The target was a histidine kinase from Sphingomonadales, possibly a single domain of it.

Target sequence: MIPSRPILVYEQDRSVLASLKFALTLEGYCVLDGTSAQADPRRAACLIIEQRYGSGDGLGHLKQLRASGCSAPAVLLATNPTRAIRDRADAAGITLVEKPLLTDDLTRALRSVVRQQEAA

Starting nanobody, numbered sequentially rather than by an antibody scheme: QVKLQESGGGLVQPGGSLRLSCASSVPLDSNIIMGWYRQAPGKQRELVAGINGERNTKYADSVKGRFTISRDDAKNTVFLQMNSLTTEDTAVYYCNAYELGPDYILQYWGQGTQVTVSS

In silico complex, binder last:
Amino acid sequence: MIPSRPILVYEQDRSVLASLKFALTLEGYCVLDGTSAQADPRRAACLIIEQRYGSGDGLGHLKQLRASGCSAPAVLLATNPTRAIRDRADAAGITLVEKPLLTDDLTRALRSVVRQQEAA
Amino acid sequence: QVKLQESGGGLVQPGGSLRLSCASSVPLDSNIIMGWYRQAPGKQRELVAGINGERNTKYADSVKGRFTISRDDAKNTVFLQMNSLTTEDTAVYYCNAYELGPDYILQYWGQGTQVTVSS
């Protein structure tokens, strides 16, 4: 299966970005850096957004993408998330995955989110 | 045209070791992910091990601690050292490469090499 819709990753730490691309590519996903000129959020299968992305608010970045027409499901990556961040993710209906990624939690979240989107 | 050529397979007794090699016609640089997959009769092909240019590695749970992936970029070669083999490791082992571009992903497969663990 060759997916036509990529997963876009919004992560500024290049080492973490490389590790995410590595792990997800081995699982069969098409993965692009979300800052690539060829990345189109409106065509993404899923967004993976680091909590401190950009000016330090990954959920704020998601709001900007939604305002520009992106409807793709999203997963938030966070280190030591506060209760406030957990509550915001729950209210937004998006999955939060904690770093460090010591288990297959991200892959499980992606399977759930991507499958849910395509069942419509 | 990328070519991946496996070698090192064969017949081995349980508890034994084998080292698989995969020679690549593509230079192994930072955007190349190399891996080993295997397929046993009647089963789906599964990831065994992978390694990227930064030397991040990933292993299937069933092989952790027994198998080691490594790469020698100067020789365009990736290796799989397989120790403490069991009959459950019997499969055709395939070398795999992903080439990650800014807006594309290409995948290449070797022809496979048989590993048989039998007493």
């Amino acid at each position: 299966m060759i997916p036509s819709r990529p997963i876009l990753v919004y992560e500024q730490d290049r080492s973490v970005l490389a590790s995410l691309k590595f792990a997800l590519t081995l699982e069969g996903y098409c993965v692009l850096d979300g800052t690539s000129a060829q990345a189109d959020p409106r065509r993404a299968a899923c967004l993976i957004i680091e909590q401190r992305y950009g000016s330090g608010d990954g959920l704020g970045h998601l709001k900007q993408l939604r305002a520009s027409g992106c409807s793709a499901p999203a997963v938030l990556l966070a280190t030591n998330p506060t209760r406030a961040i957990r509550d915001r993710a729950d209210a937004a209906g998006i999955t939060l995955v904690e770093k460090p990624l010591l288990t297959d939690d991200l892959t499980r979240a992606l399977r759930s989110v991507v499958r849910q989107q395509e069942a419509a | 045209q990328v070519k991946l050529q496996e070698s090192g397979g064969g017949l081995v007794q349980p508890g034994g070791s084998l080292r698989l090699s995969c020679a690549s016609s593509v230079p192994l640089d930072s955007n190349i992910i190399m891996g080993w997959y295997r397929q046993a009769p009647g089963k789906q092909r599964e990831l065994v091990a992978g390694i990227n240019g930064e030397r991040n590695t990933k292993y299937a749970d069933s092989v952790k601690g027994r198998f080691t992936i490594s790469r020698d970029d100067a020789k365009n070669t990736v290796f799989l050292q397989m120790n403490s083999l069991t009959t459950e490791d019997t499969a055709v082992y395939y070398c795999n490469a992903y080439e990650l571009g800014p807006d594309y992903i290409l995948q290449y497969w070797g022809q496979g090499t048989q590993v048989t663990v039998s007493s």

All structures and effects on binding were computed, not measured.

The first design made two swaps in the nanobody: N to Q at position 52 in CDR2, and Y to F at position 98 in CDR3. N52 lay against target F22, and Y98 against target T25 and L26. Predicted affinity rose, and this design became the baseline. Both new residues kept those partners, while binder K58 lost a salt bridge to target E27. Shedding a hydroxyl may suit the nonpolar surroundings of L26, but either swap could explain the gain.

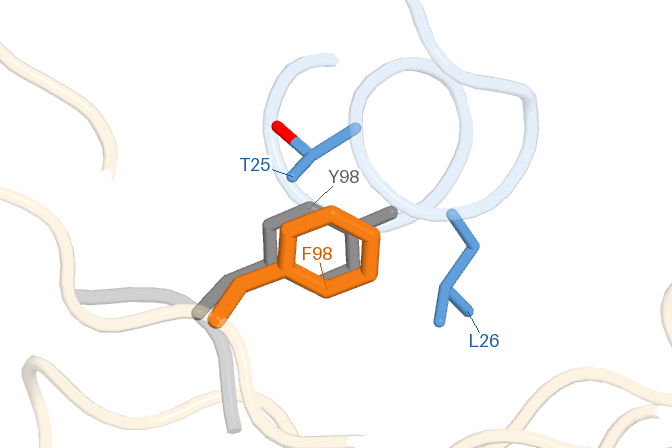
Y to F at position 98 beside target T25 and L26, with the old side chain gray, the new one orange and target residues blue. Dashes in these pictures mark polar contacts in a single prediction; some don't hold up in repeat predictions, and the text doesn't count them.

The next design combined I to Y at position 33 in CDR1 with Y to W at position 104 in CDR3. I33 touched target F22, T25 and L26, whereas binder Y104 had no consistent partner. The pair scored far below the baseline. No reliable binding arrangement emerged. Tyrosine may be too bulky for the site of I33, although the tryptophan could also have contributed.

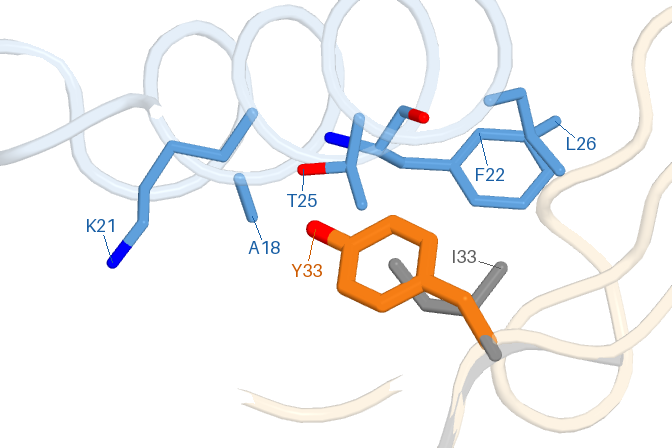
I to Y at position 33, overlaid on the earlier pose near target F22, T25 and L26.

G to D at position 50 in CDR2 was paired with F to V at position 98. G50 grazed target F22 and L26, and F98 rested on T25 and L26. Predicted affinity fell sharply, and the nanobody could not be placed with confidence. A charge beside hydrophobic residues and the loss of an aromatic ring were both plausible causes.

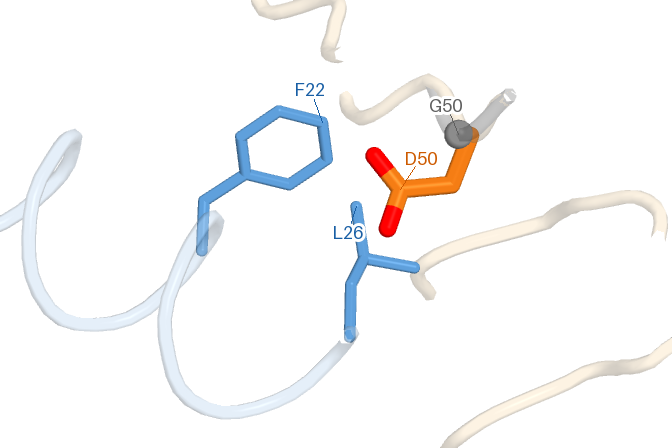
G to D at position 50, overlaid on the earlier pose near target F22 and L26.

K to N at position 58 replaced a CDR2 lysine that ran along target F22, A23 and L26. The swap was predicted to diminish binding. Asparagine still reached F22 and L26 but not A23, suggesting that the long hydrocarbon stem of lysine had been useful against this helix.

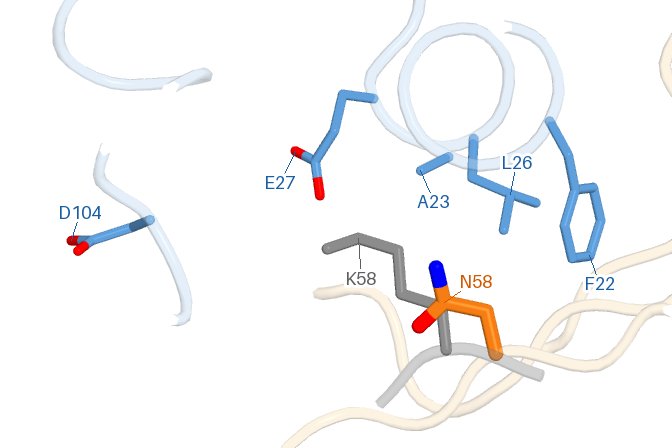
K to N at position 58, with target F22, A23, L26, E27 and D104.

F to Q at position 98 exchanged the ring touching target T25 and L26 for an amide. Predicted affinity was much lower, and the model settled on no dependable pose. A flexible, polar side chain was probably a poor substitute for a broad nonpolar face.

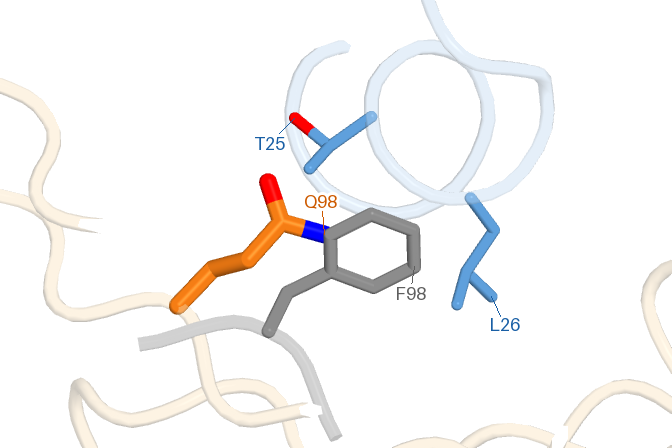
F to Q at position 98 beside target T25 and L26.

I to K at position 105 altered a CDR3 residue that leaned on target C30. This swap was predicted to be neutral, and the baseline kept its isoleucine. Lysine formed a hydrogen bond to the backbone of target Y29, which may have offset the lost contact with C30.

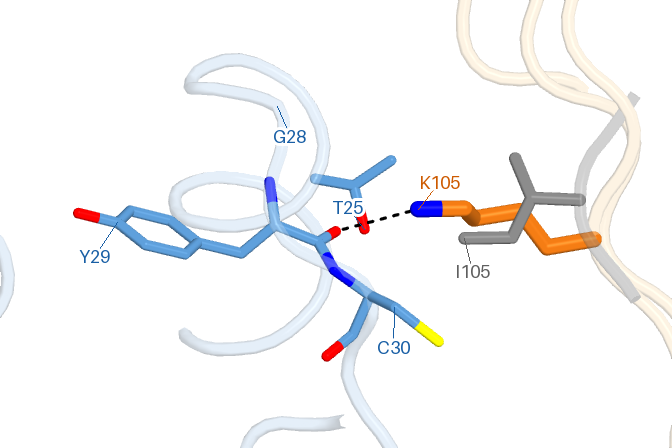
I to K at position 105 near target G28, Y29 and C30.

In CDR2, N to L at position 56 changed another neighbor of target F22. The swap was predicted to boost binding and was carried into the baseline. Leucine retained F22 and also reached target S19. Its nonpolar side chain likely covered the aromatic ring better than an amide, which is costly to strip of water.

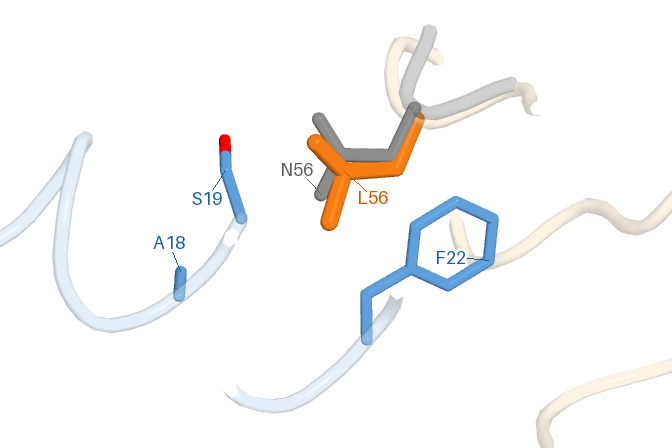
N to L at position 56 with target A18, S19 and F22.

Q to N at position 52 came together with I to S at position 105. Q52 touched target F22, and I105 touched target C30. The design scored below the baseline. N52 stayed on F22, but S105 found no stable partner, and binder K58 lost target A23. Serine may have been too short to replace the isoleucine contact, though its effect was not separated from that of N52.

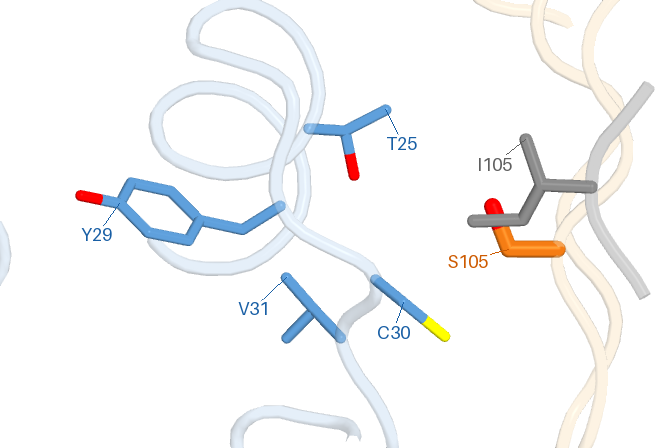
I to S at position 105 near target Y29, C30 and V31.

Another design joined Q to N at position 52 with E to D at position 54, also in CDR2. Q52 lay on target F22, while E54 had no lasting contact. Together they were predicted to be strongly deleterious. N52 still met F22, D54 remained unengaged, and binder K58 gained a contact with target E27. These contacts did not explain so large a drop.

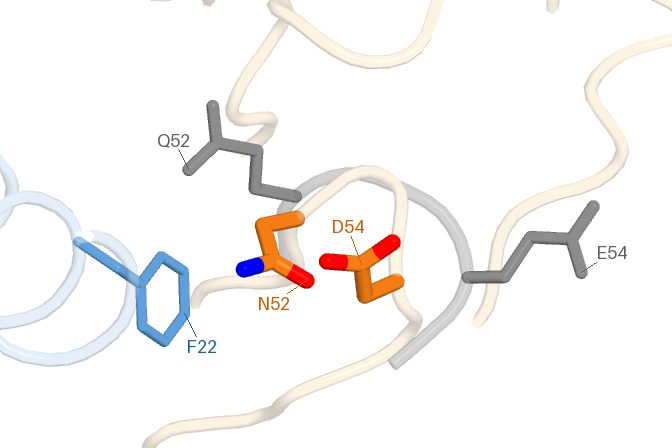
Q to N at position 52 and E to D at position 54, with target F22.

K to H at position 58 was combined with F to I at position 98. In this baseline, K58 touched target F22, A23 and L26 and formed a salt bridge with target D104; F98 covered T25 and L26. Predicted affinity was lower. Histidine lost A23 and the salt bridge, and isoleucine lost L26. Shorter reach at either position could have been responsible.

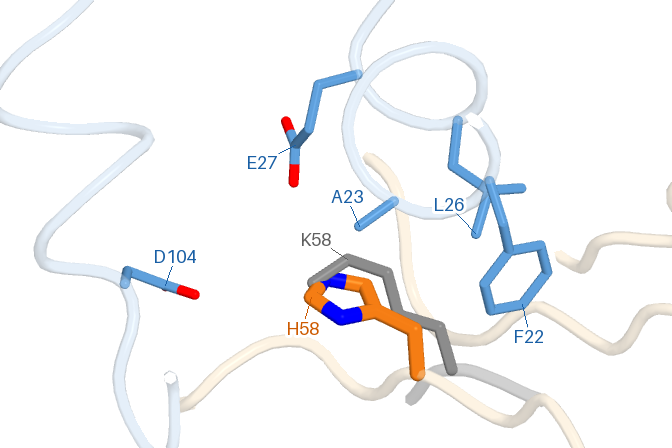
K to H at position 58, with target F22, A23, L26, E27 and D104.

The following design carried L to I at position 56 and D to Y at position 103 in CDR3. L56 contacted target S19 and F22, and D103 contacted target Q38. Predicted affinity fell steeply. The nanobody shifted, and I56 kept only F22. Y103 touched target P6 and Q38 and made hydrogen bonds to the backbone of S4, Q38 and D40. Those additions may have come at the expense of the fit elsewhere, a reminder that extra contacts need not improve a design.

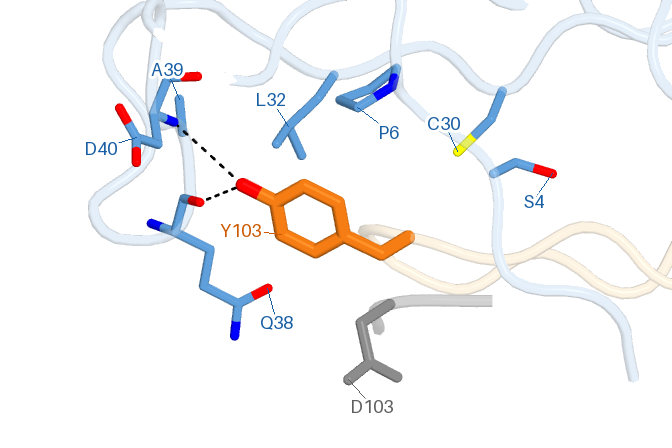
D to Y at position 103, with the old binder overlaid on the new pose near target S4, P6, Q38 and D40.

K to L at position 58 accompanied L to S at position 100 in CDR3. K58 spanned target F22, A23 and L26 and paired with target D104, whereas L100 only brushed T25. This design scored above the baseline and replaced it. L58 preserved the nonpolar contacts without the salt bridge, and S100 had no regular partner.

The pose also shifted. Binder P102 gained target L32 and Q38, and I105 gained G28, while binder D103 left Q38 and binder D61 no longer sat near the like-charged target D104. Leucine plausibly suited the hydrophobic helix face, and serine may have let CDR3 settle differently, but neither swap was tested alone.

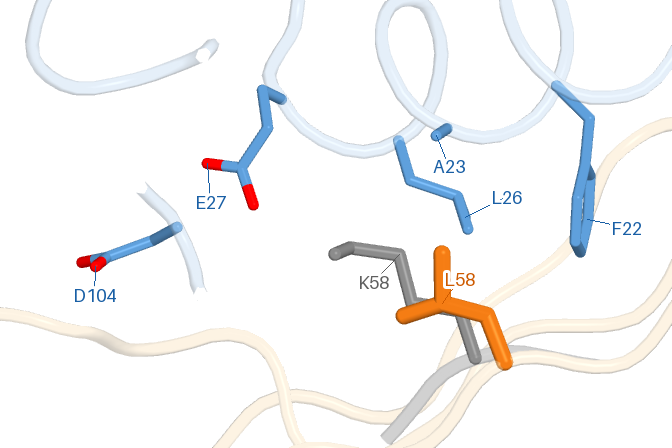
K to L at position 58, with target F22, A23, L26, E27 and D104.

F to V at position 98 was then made by itself, removing the ring from target T25 and L26. Predicted affinity fell. Valine held only T25, and a new backbone hydrogen bond between binder I105 and target I2 did not make up the difference. Like isoleucine earlier, valine was nonpolar but apparently too short to reach L26.

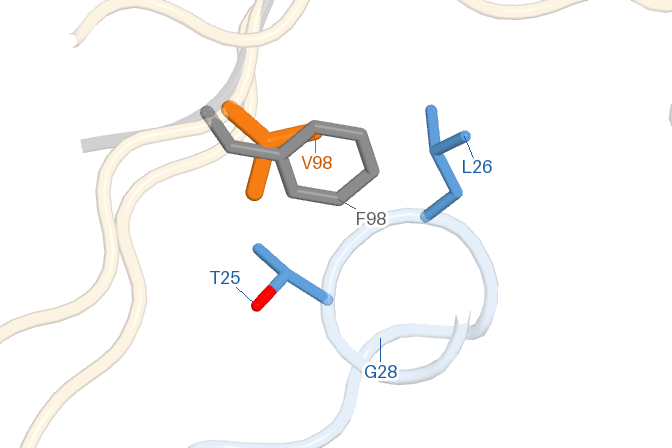
F to V at position 98 near target T25, L26 and G28.

G to A at position 35 added a methyl group to a CDR1 residue in light contact with target L26. The swap was predicted to be deleterious. Alanine touched L26 just as lightly; elsewhere, binder D103 gained a salt bridge to target R43 and P102 lost target L32. The methyl may have nudged nearby side chains, though the local contacts offered no clear cause.

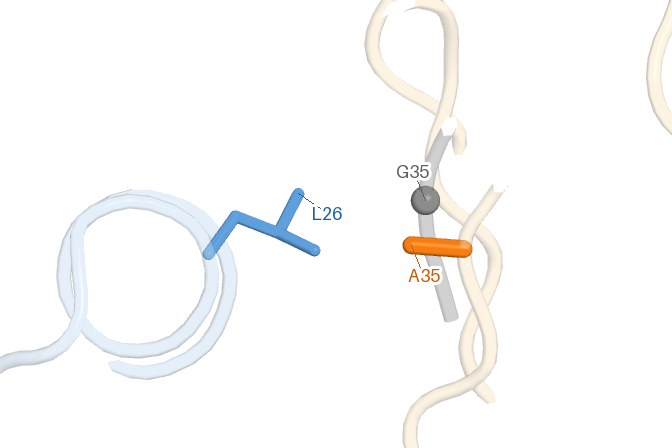
G to A at position 35 beside target L26.

I to M at position 51 in CDR2 was paired with I to A at position 105. I51 skimmed target F22, and I105 rested against G28 and C30. The design scored far below the baseline. M51 remained marginal, and A105 traded its side-chain contacts for a backbone hydrogen bond with target M1. Binder F98 also lost L26, and P102 lost L32. Trimming position 105 may have loosened CDR3, but a role for methionine could not be excluded.

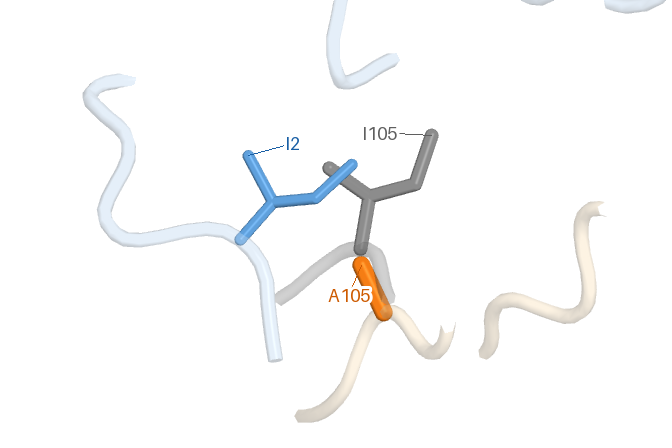
I to A at position 105, with the old binder overlaid on the new pose near target I2.

Y to L at position 104 replaced a binder tyrosine that now lay against target M1. Predicted affinity was lower. Leucine made no persistent contact, and binder L58, P102 and I105 lost target L26, L32 and G28, respectively. The tyrosine may therefore have helped position the loop as well as touching M1.

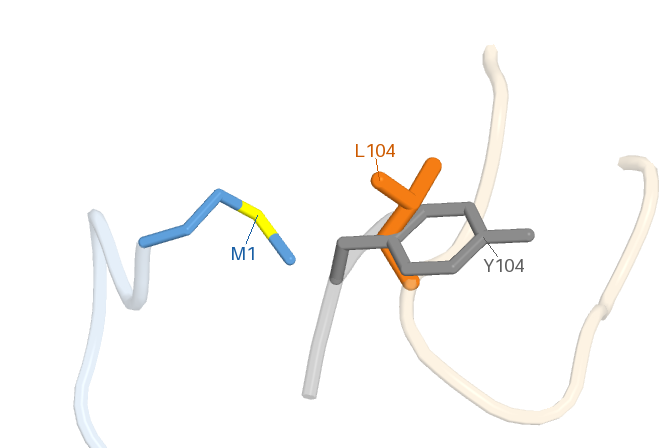
Y to L at position 104, with the old binder overlaid on the new pose near target M1.

Y to H at position 104 was combined with I to V at position 105. Binder Y104 touched target M1, and I105 touched G28 and C30. The pair was predicted to diminish binding. Histidine kept M1 and valine kept C30, but G28 was lost, as were the contacts of binder L58 with L26 and P102 with L32. Even modest reductions in size here seemed to disturb the wider fit.

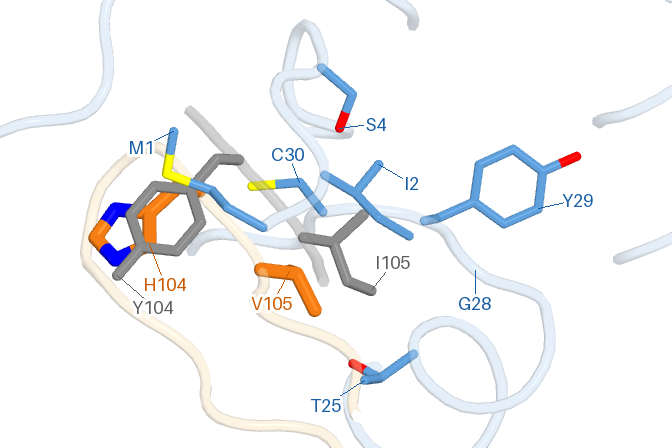
Y to H at position 104 and I to V at position 105, near target M1, G28 and C30.

P to T at position 102 changed the CDR3 residue seated against target L32 and Q38. Predicted affinity fell. Threonine made only glancing contact with target C30, V31 and L32, and binder L58 lost L26. The proline ring probably provided both a nonpolar surface and a constraint on the shape of the loop.

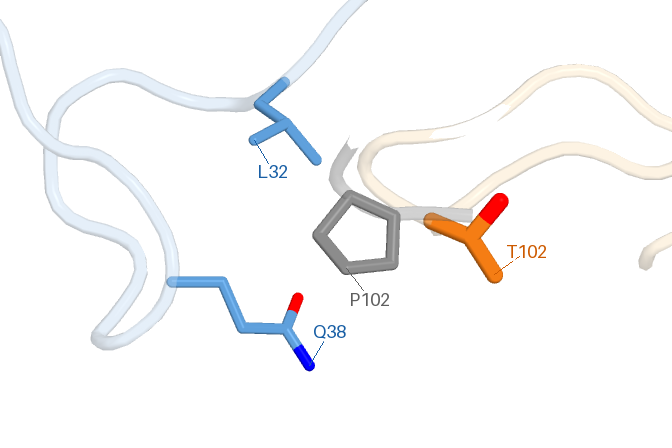
P to T at position 102 with target L32 and Q38.

L to A at position 56 shortened a side chain that, in this baseline, touched target A18 and F22. The design scored below the baseline. Alanine retained F22 but not A18, suggesting that this position needed reach as well as nonpolar character.

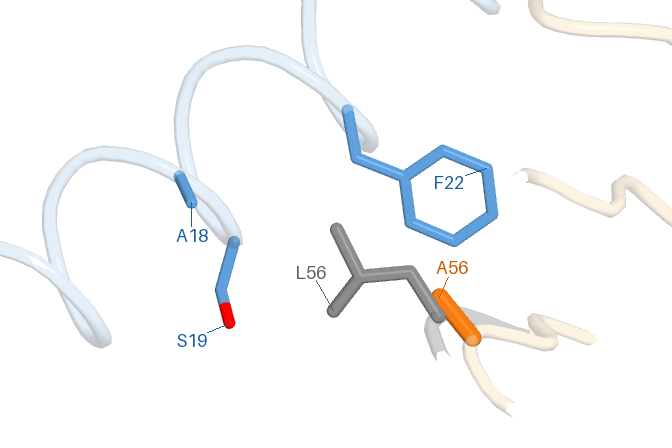
L to A at position 56 with target A18, S19 and F22.

The best design overall carried Q52, L56, L58, F98 and S100. Its predicted affinity was much higher than that of the starting nanobody, and its modelled interface was moderately confident.

Final sequence: QVKLQESGGGLVQPGGSLRLSCASSVPLDSNIIMGWYRQAPGKQRELVAGIQGERLTLYADSVKGRFTISRDDAKNTVFLQMNSLTTEDTAVYYCNAFESGPDYILQYWGQGTQVTVSS

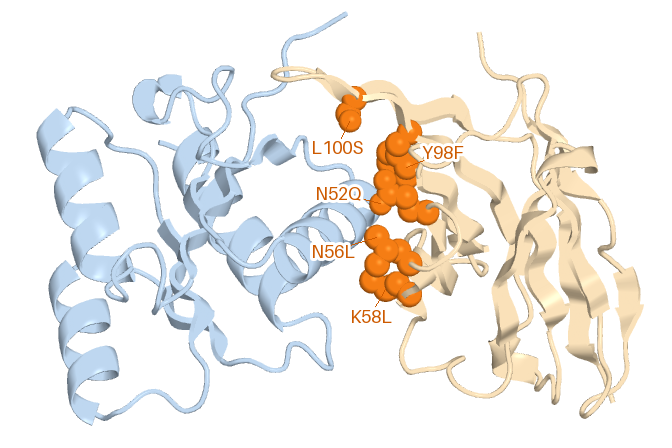
The final complex, with the target pale blue, the binder pale orange and side chains that differ from the start as orange spheres.

The predictions favored mainly nonpolar coverage of the target helix bearing F22, T25 and L26. Binder I33, L47, Q52, L56, L58 and F98 supplied that coverage, and framework Y37 formed a hydrogen bond to the backbone of L26. Position 98 did best with an aromatic ring, and position 56 with leucine. The best design also had leucine at position 58, long enough to reach target A23, with no salt bridge required. In CDR3, the predictions favored P102 against target L32 and Q38, Y104 against M1, and a sizeable residue at position 105, where isoleucine served and lysine was tolerated in an earlier baseline.

They argued against small or polar residues at positions 56 and 98, asparagine at position 58, enlarging G35, and giving up P102 or Y104. Tyrosine at position 33 or 103, aspartate at position 50 or 54, methionine at position 51 and shorter residues at position 105 also warranted caution, although each was tested only alongside another swap. New hydrogen bonds or salt bridges did not raise predicted affinity when nonpolar contacts were lost along the way.